Engineer: The target is general odorant-binding protein 57e-like from Uranotaenia lowii.

Target sequence: MNRIFNFLVIIAMIGVFGQEAPPRKYTEAHLLEVQQLNQQCATENNISNDTMLQFMNNSPGGKIPESRSFSCFLGCVYQAMEYVSPDGQILRESIREKWTTVYTRESVEKVLNSCGSVGGTDLCERSYSLYSCYDDIKTVVEPIVKID

Starting binder: SSKLSKEKQEEIVVDLFGQYMPAEAYGITLALVEIYKKVGKPDEEEVKEEIREYIKKHPDFARAVEYIMKKYGISEDQILDAILRYVKLVDKNQ

Co-folded model of the target and the binder:
Amino acid sequence: MNRIFNFLVIIAMIGVFGQEAPPRKYTEAHLLEVQQLNQQCATENNISNDTMLQFMNNSPGGKIPESRSFSCFLGCVYQAMEYVSPDGQILRESIREKWTTVYTRESVEKVLNSCGSVGGTDLCERSYSLYSCYDDIKTVVEPIVKID
Amino acid sequence: SSKLSKEKQEEIVVDLFGQYMPAEAYGITLALVEIYKKVGKPDEEEVKEEIREYIKKHPDFARAVEYIMKKYGISEDQILDAILRYVKLVDKNQ
Repeated sequence: MNRIFNFLVIIAMIGVFGQEAPPRKYTEAHLLEVQQLNQQCATENNISNDTMLQFMNNSPGGKIPESRSFSCFLGCVYQAMEYVSPDGQILRESIREKWTTVYTRESVEKVLNSCGSVGGTDLCERSYSLYSCYDDIKTVVEPIVKID
Repeated sequence: SSKLSKEKQEEIVVDLFGQYMPAEAYGITLALVEIYKKVGKPDEEEVKEEIREYIKKHPDFARAVEYIMKKYGISEDQILDAILRYVKLVDKNQ
């Protein structure tokens, strides 16, 4: 029986084995885990549910404006998801690996080409820059879906 | 009937919110949970009606919903059923 460690090693070395593995599916359970991470990060950055809803209401259909609390909230989430390092470096290979489980490879490369070098002086600012850059181009990003 | 299976509703929700970065999906989900809480649990048709009003007022989310409608060949009402099921689940896990 395969151990969890061996399974993860096989996934990481897909190209070495010379066969195209099916994309990992982003499940509803994973979606709920990400929601919980966001709630924890909001609490840590003093963003109540009411404050988050105010941010949303003030930005209908658009980008939430930059603020220190929101940017650091993003920094908390993106660091935990390994999109950015603790010092704000955009983790391009980590993003590529994780996002190709949800988005097409072409979409992920487009995001990295456009947004992989965003500026900022710290984790919070660079995380907001990544958020803002992605929001500007997200209409060209295509999720991976199961086709019947 | 045009009722979607639970498995299909899960797929729709994942695909719908998969169009967003985690923080954006979180904010939208909070707004939808707030609608659900304010209307009250026994009146699911009123909740769905309020979610339709949210879609009308938020063009970016309306576009995401329209994408799903075209991709799966399903109605807005079927997507609202999937959203409502998910929102109830999120509310219970809080």

Analyst: All structures and outcomes here are computed, and none is confirmed by experiment.

Engineer: The first candidate has L30S and L89N. Binder L30, in helix 2, touches target N49 and M52, while L89, in helix 5, touches target L32.

Analyst: Predicted affinity falls. S30 only grazes target L53, and N89 hydrogen-bonds to target E28. That bond probably cannot repay the lost nonpolar contact.

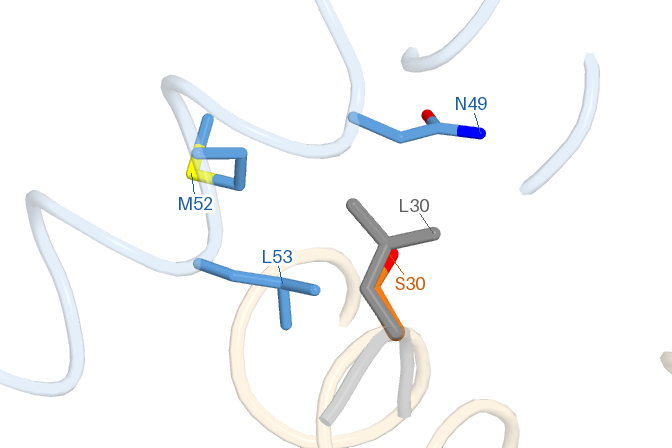
L30S near target N49, M52 and L53, with the old side chain gray, the new one orange and target residues blue. The close-ups each come from a single predicted structure, whose polar contacts are dashed; some don't hold up in repeat predictions, and the text doesn't count them.

Engineer: What about L30A with Y86A? Binder Y86, in helix 5, lies against target E28, L31 and L32.

Analyst: It ranks far worse than the working design, still the starting binder. No reliable placement emerges, perhaps because two large contacting side chains shrink at once.

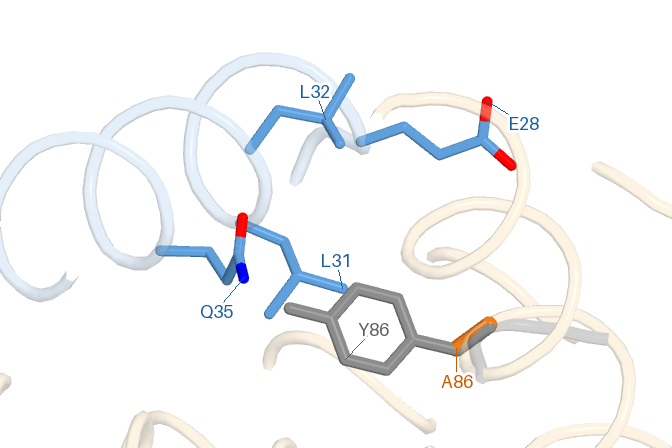
Y86A near target E28, L31 and L32.

Engineer: And P22I with Y86L? Binder P22, in helix 2, meets target V34, M81 and Y83.

Analyst: That is a much poorer predicted binder. I22 trades target Y83 for V77, and L86 keeps only target L31. Leucine may cover too little surface, though either replacement could be responsible.

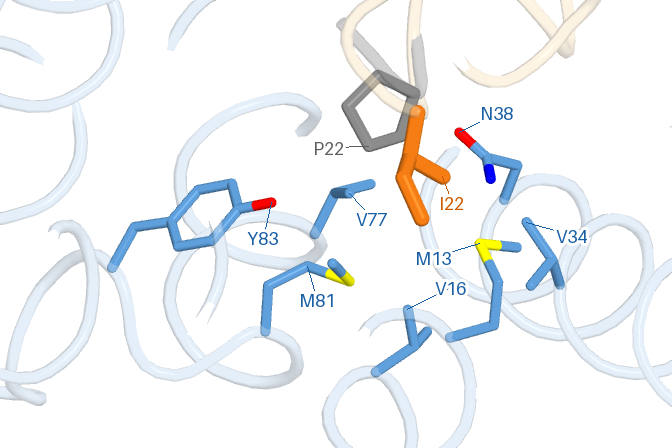
P22I near target V34, V77, M81 and Y83.

Engineer: Take G27K and D60R. Binder G27, in helix 2, brushes target M52 and M56; D60, in helix 4, forms a salt bridge with target K138.

Analyst: The ranking hardly moves, so neither is kept. The binder shifts, K27 rests against target M56, and R60 loses the bridge. New contacts may offset lost ones.

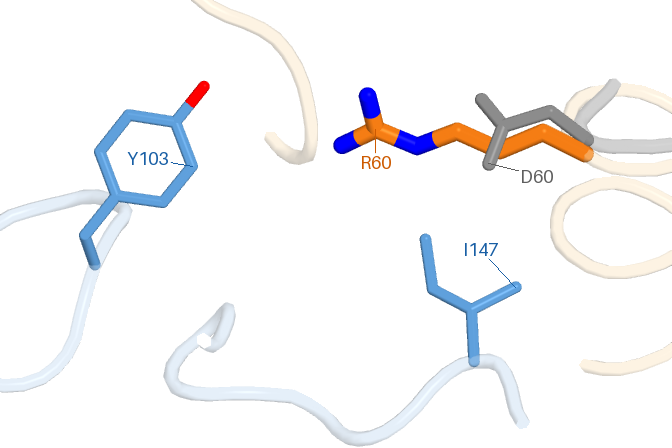
D60R near target Y103 and I147, with the old binder overlaid on the new pose.

Engineer: How does Y26T fare? Binder Y26, in helix 2, spans target Q35, N38, Q39, M52 and F73.

Analyst: Predicted affinity falls sharply. T26 hydrogen-bonds to target N38 but loses Q39, M52 and F73. Threonine seems too short to fill the ring's space.

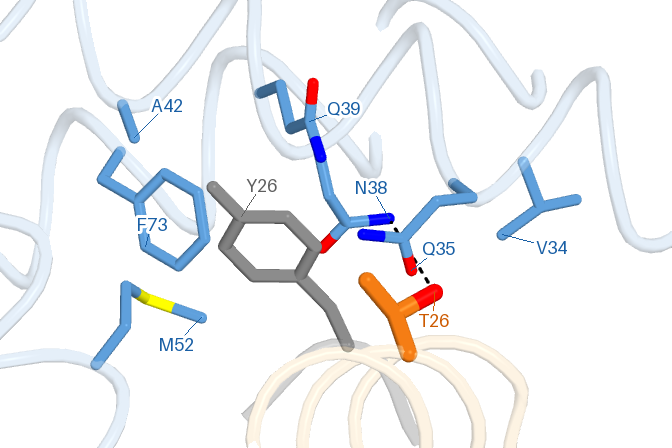
Y26T near target Q35, N38, Q39, M52 and F73.

Engineer: Suppose those helix 2 contact positions change together, as P22K and Y26H.

Analyst: The candidate is far inferior by the score, with no dependable pose. Lysine among largely nonpolar neighbors could be costly, as could the smaller, more polar histidine.

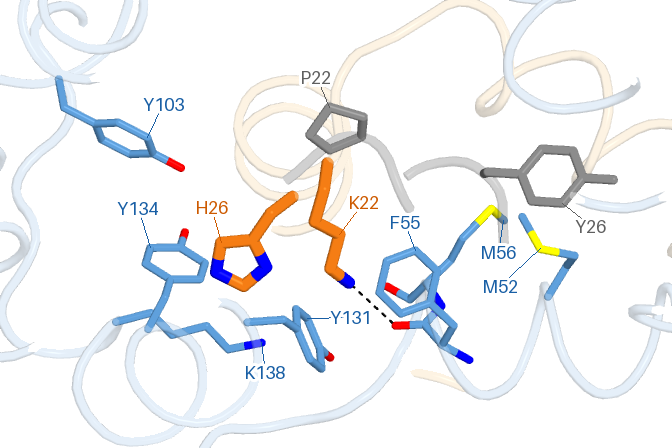
P22K and Y26H with target M52, M56, Y131 and Y134.

Engineer: What does Y86V do alone, where the tyrosine covers target E28, L31 and L32?

Analyst: It ranks much worse. V86 hardly reaches target E28 and L31. Shrinking this side chain is damaging by itself, so it plausibly contributes in the alanine and leucine candidates too.

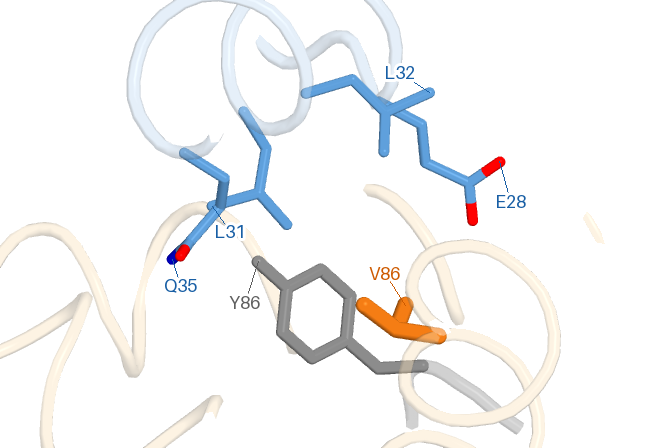
Y86V near target E28, L31 and L32.

Engineer: Consider G18V and Y67F. Binder G18, in helix 1, makes a backbone hydrogen bond to target Y103; Y67, in helix 4, touches target P143.

Analyst: Predicted affinity rises, and both enter the working design. V18 nestles against target Y26 and V145, while F67 has no consistent contact here. Valine may fill a gap, but the two effects cannot be separated.

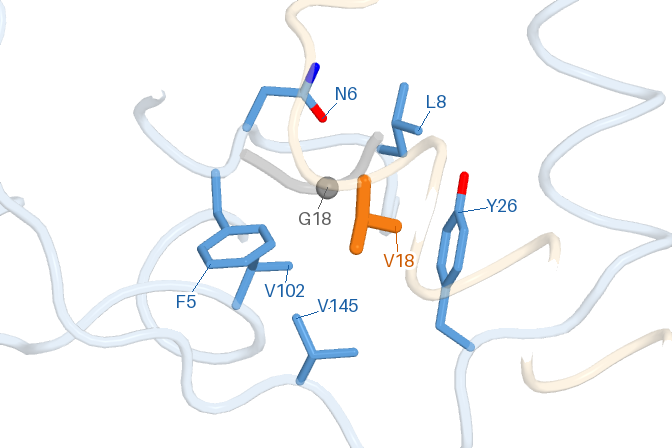
G18V near target Y26, V102 and V145.

Engineer: Next come E11Y and H58S. Binder E11, in helix 1, pairs with target K25, and H58, in a loop, skims target N57.

Analyst: Predicted affinity is about level, and the working design stands. Neither new residue holds a contact, suggesting that the salt bridge adds little.

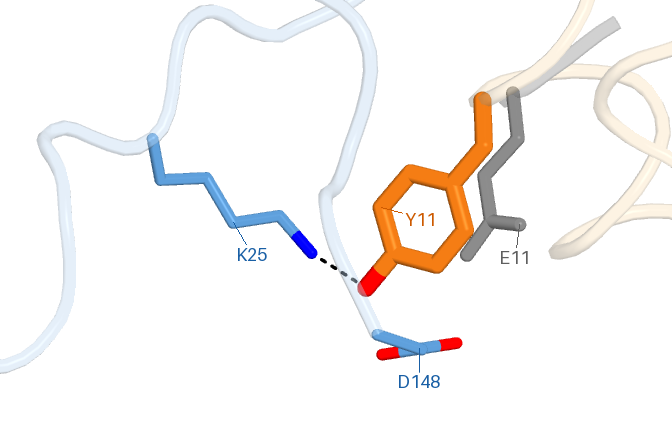
E11Y near target K25 and D148.

Engineer: And Y20Q with Y26F? Binder Y20, in a loop, now has no stable partner, while binder Y26 touches target Q35, N38, Q39 and M52.

Analyst: This is a better predicted binder, so both carry forward. F26 keeps those neighbors and adds a backbone hydrogen bond to target Q35; Q20 lightly touches target Y103. The hydroxyl at 26 looks dispensable, though the gain could come from either replacement.

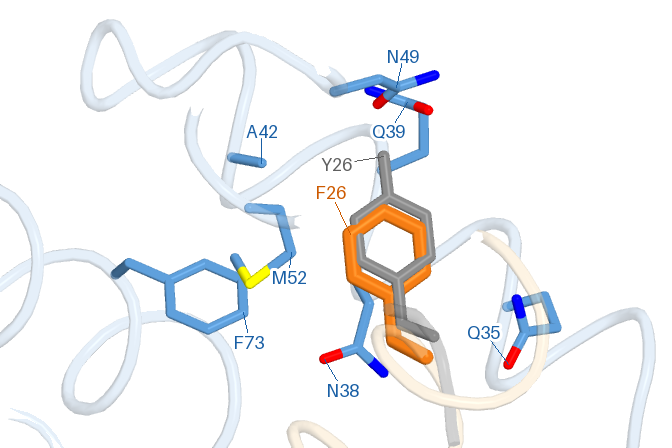
Y26F near target Q35, N38, Q39 and M52.

Engineer: What about A23Q? Binder A23, in helix 2, contacts target F73.

Analyst: It is superior by the score and joins the working design. Q23 reaches target F73, L74 and Y78, hydrogen-bonding to Y78. The longer side chain probably fills spare room while giving its amide a partner.

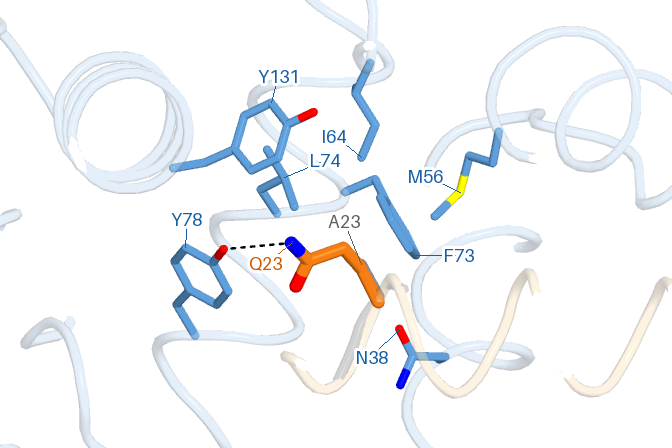
A23Q near target F73, L74 and Y78.

Engineer: Take Y72F and N93R. Binder Y72, in helix 4, leans on target I147, and N93, in helix 5, just reaches target L32.

Analyst: Predicted affinity falls steeply. The binder moves, F72 meets target M13, R93 touches target L32, and binder E10 loses target E28. The contacts don't reveal which replacement drives this.

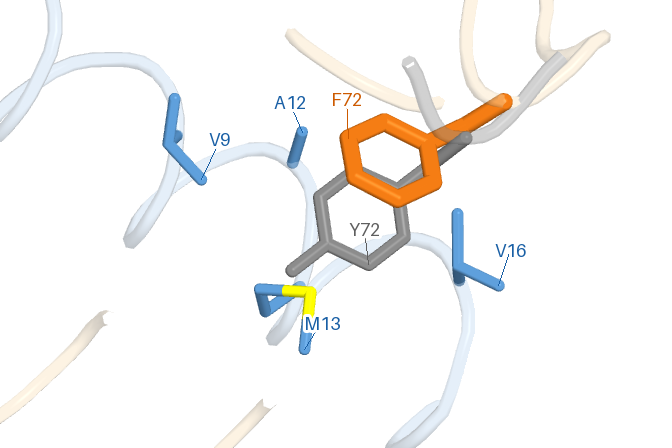
Y72F near target M13 and V16, with the old binder overlaid on the new pose.

Engineer: How about Y72H alone, at that contact with target I147?

Analyst: It ranks about the same and is not kept. H72 still touches target I147, so a smaller polar ring apparently suffices.

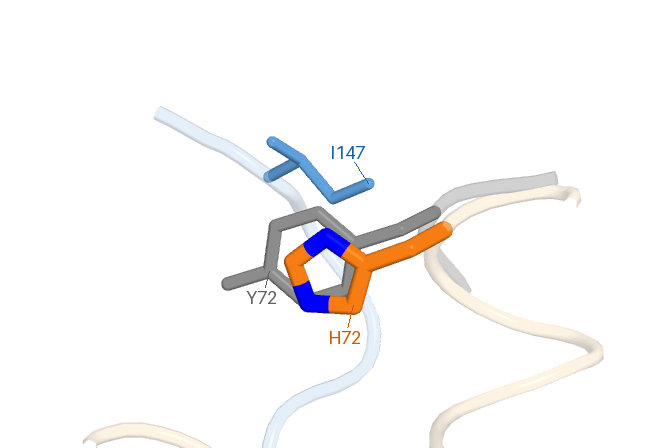
Y72H beside target I147.

Engineer: And D60N with R63H, both in helix 4? Binder D60 again bridges to target K138, while R63 has no regular partner.

Analyst: The ranking is essentially unchanged, so the working design stays. N60 hydrogen-bonds to the backbone of target G61, and H63 remains unengaged. Binder E24 takes over the bridge to target K138, perhaps compensating.

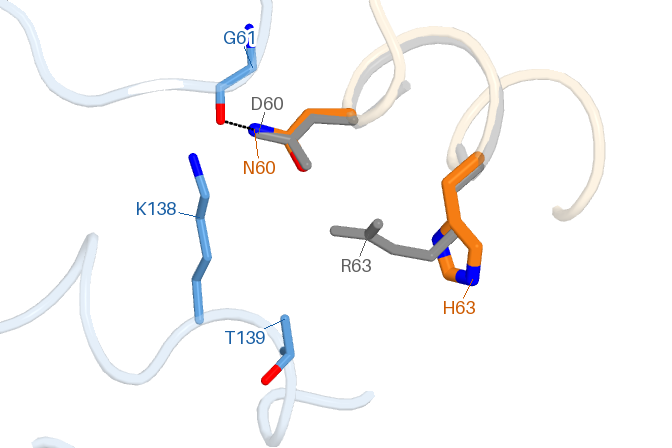
D60N and R63H near target G61, K138 and T139.

Engineer: What does Q19L do? Binder Q19, in helix 1, touches target V102 and P143 and makes a backbone hydrogen bond to target Y103.

Analyst: Predicted affinity holds roughly steady, and glutamine stays. L19 preserves all those contacts, suggesting that the amide is unnecessary.

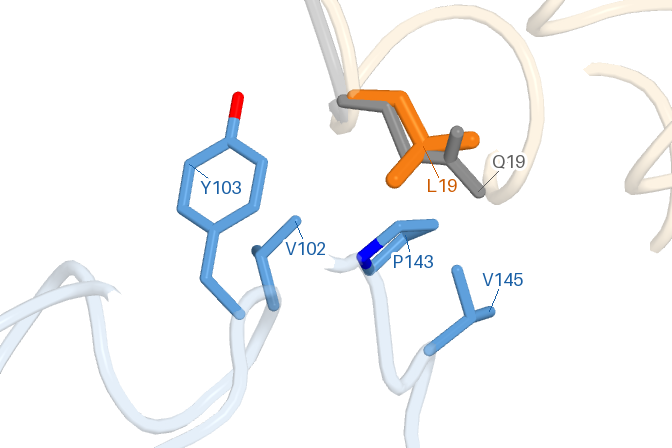
Q19L near target V102, Y103 and P143.

Engineer: Which design is best overall, and what does this target want?

Analyst: The best carries G18V, Y20Q, A23Q, Y26F and Y67F. It ranks far better than the start, with a confidently predicted interface.

Final binder: SSKLSKEKQEEIVVDLFVQQMPQEAFGITLALVEIYKKVGKPDEEEVKEEIREYIKKHPDFARAVEFIMKKYGISEDQILDAILRYVKLVDKNQ

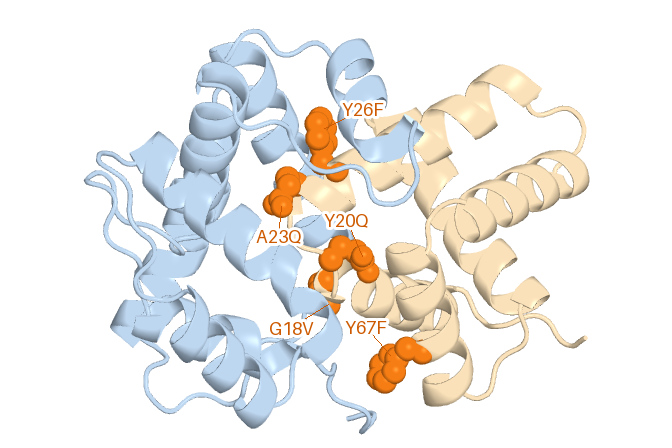
The final complex, target pale blue and binder pale orange, with changed side chains as orange spheres.

Analyst: The predictions favor large aromatic side chains at two binder positions: 26, against target Q35, N38, Q39 and M52, and 86, against target E28 and L31. At binder 23 they favor glutamine, which reaches target F73, L74 and Y78.

Evidence from paired replacements is less certain, but supports valine at binder 18, proline at 22 and leucines at 30 and 89. Binder positions 11, 19 and 60 look tolerant, and 72 accepts histidine.

Avoid shrinking the side chains at binder 26 and 86, or giving up broad nonpolar contact for a hydrogen bond. The Y72F and N93R combination is also disfavored.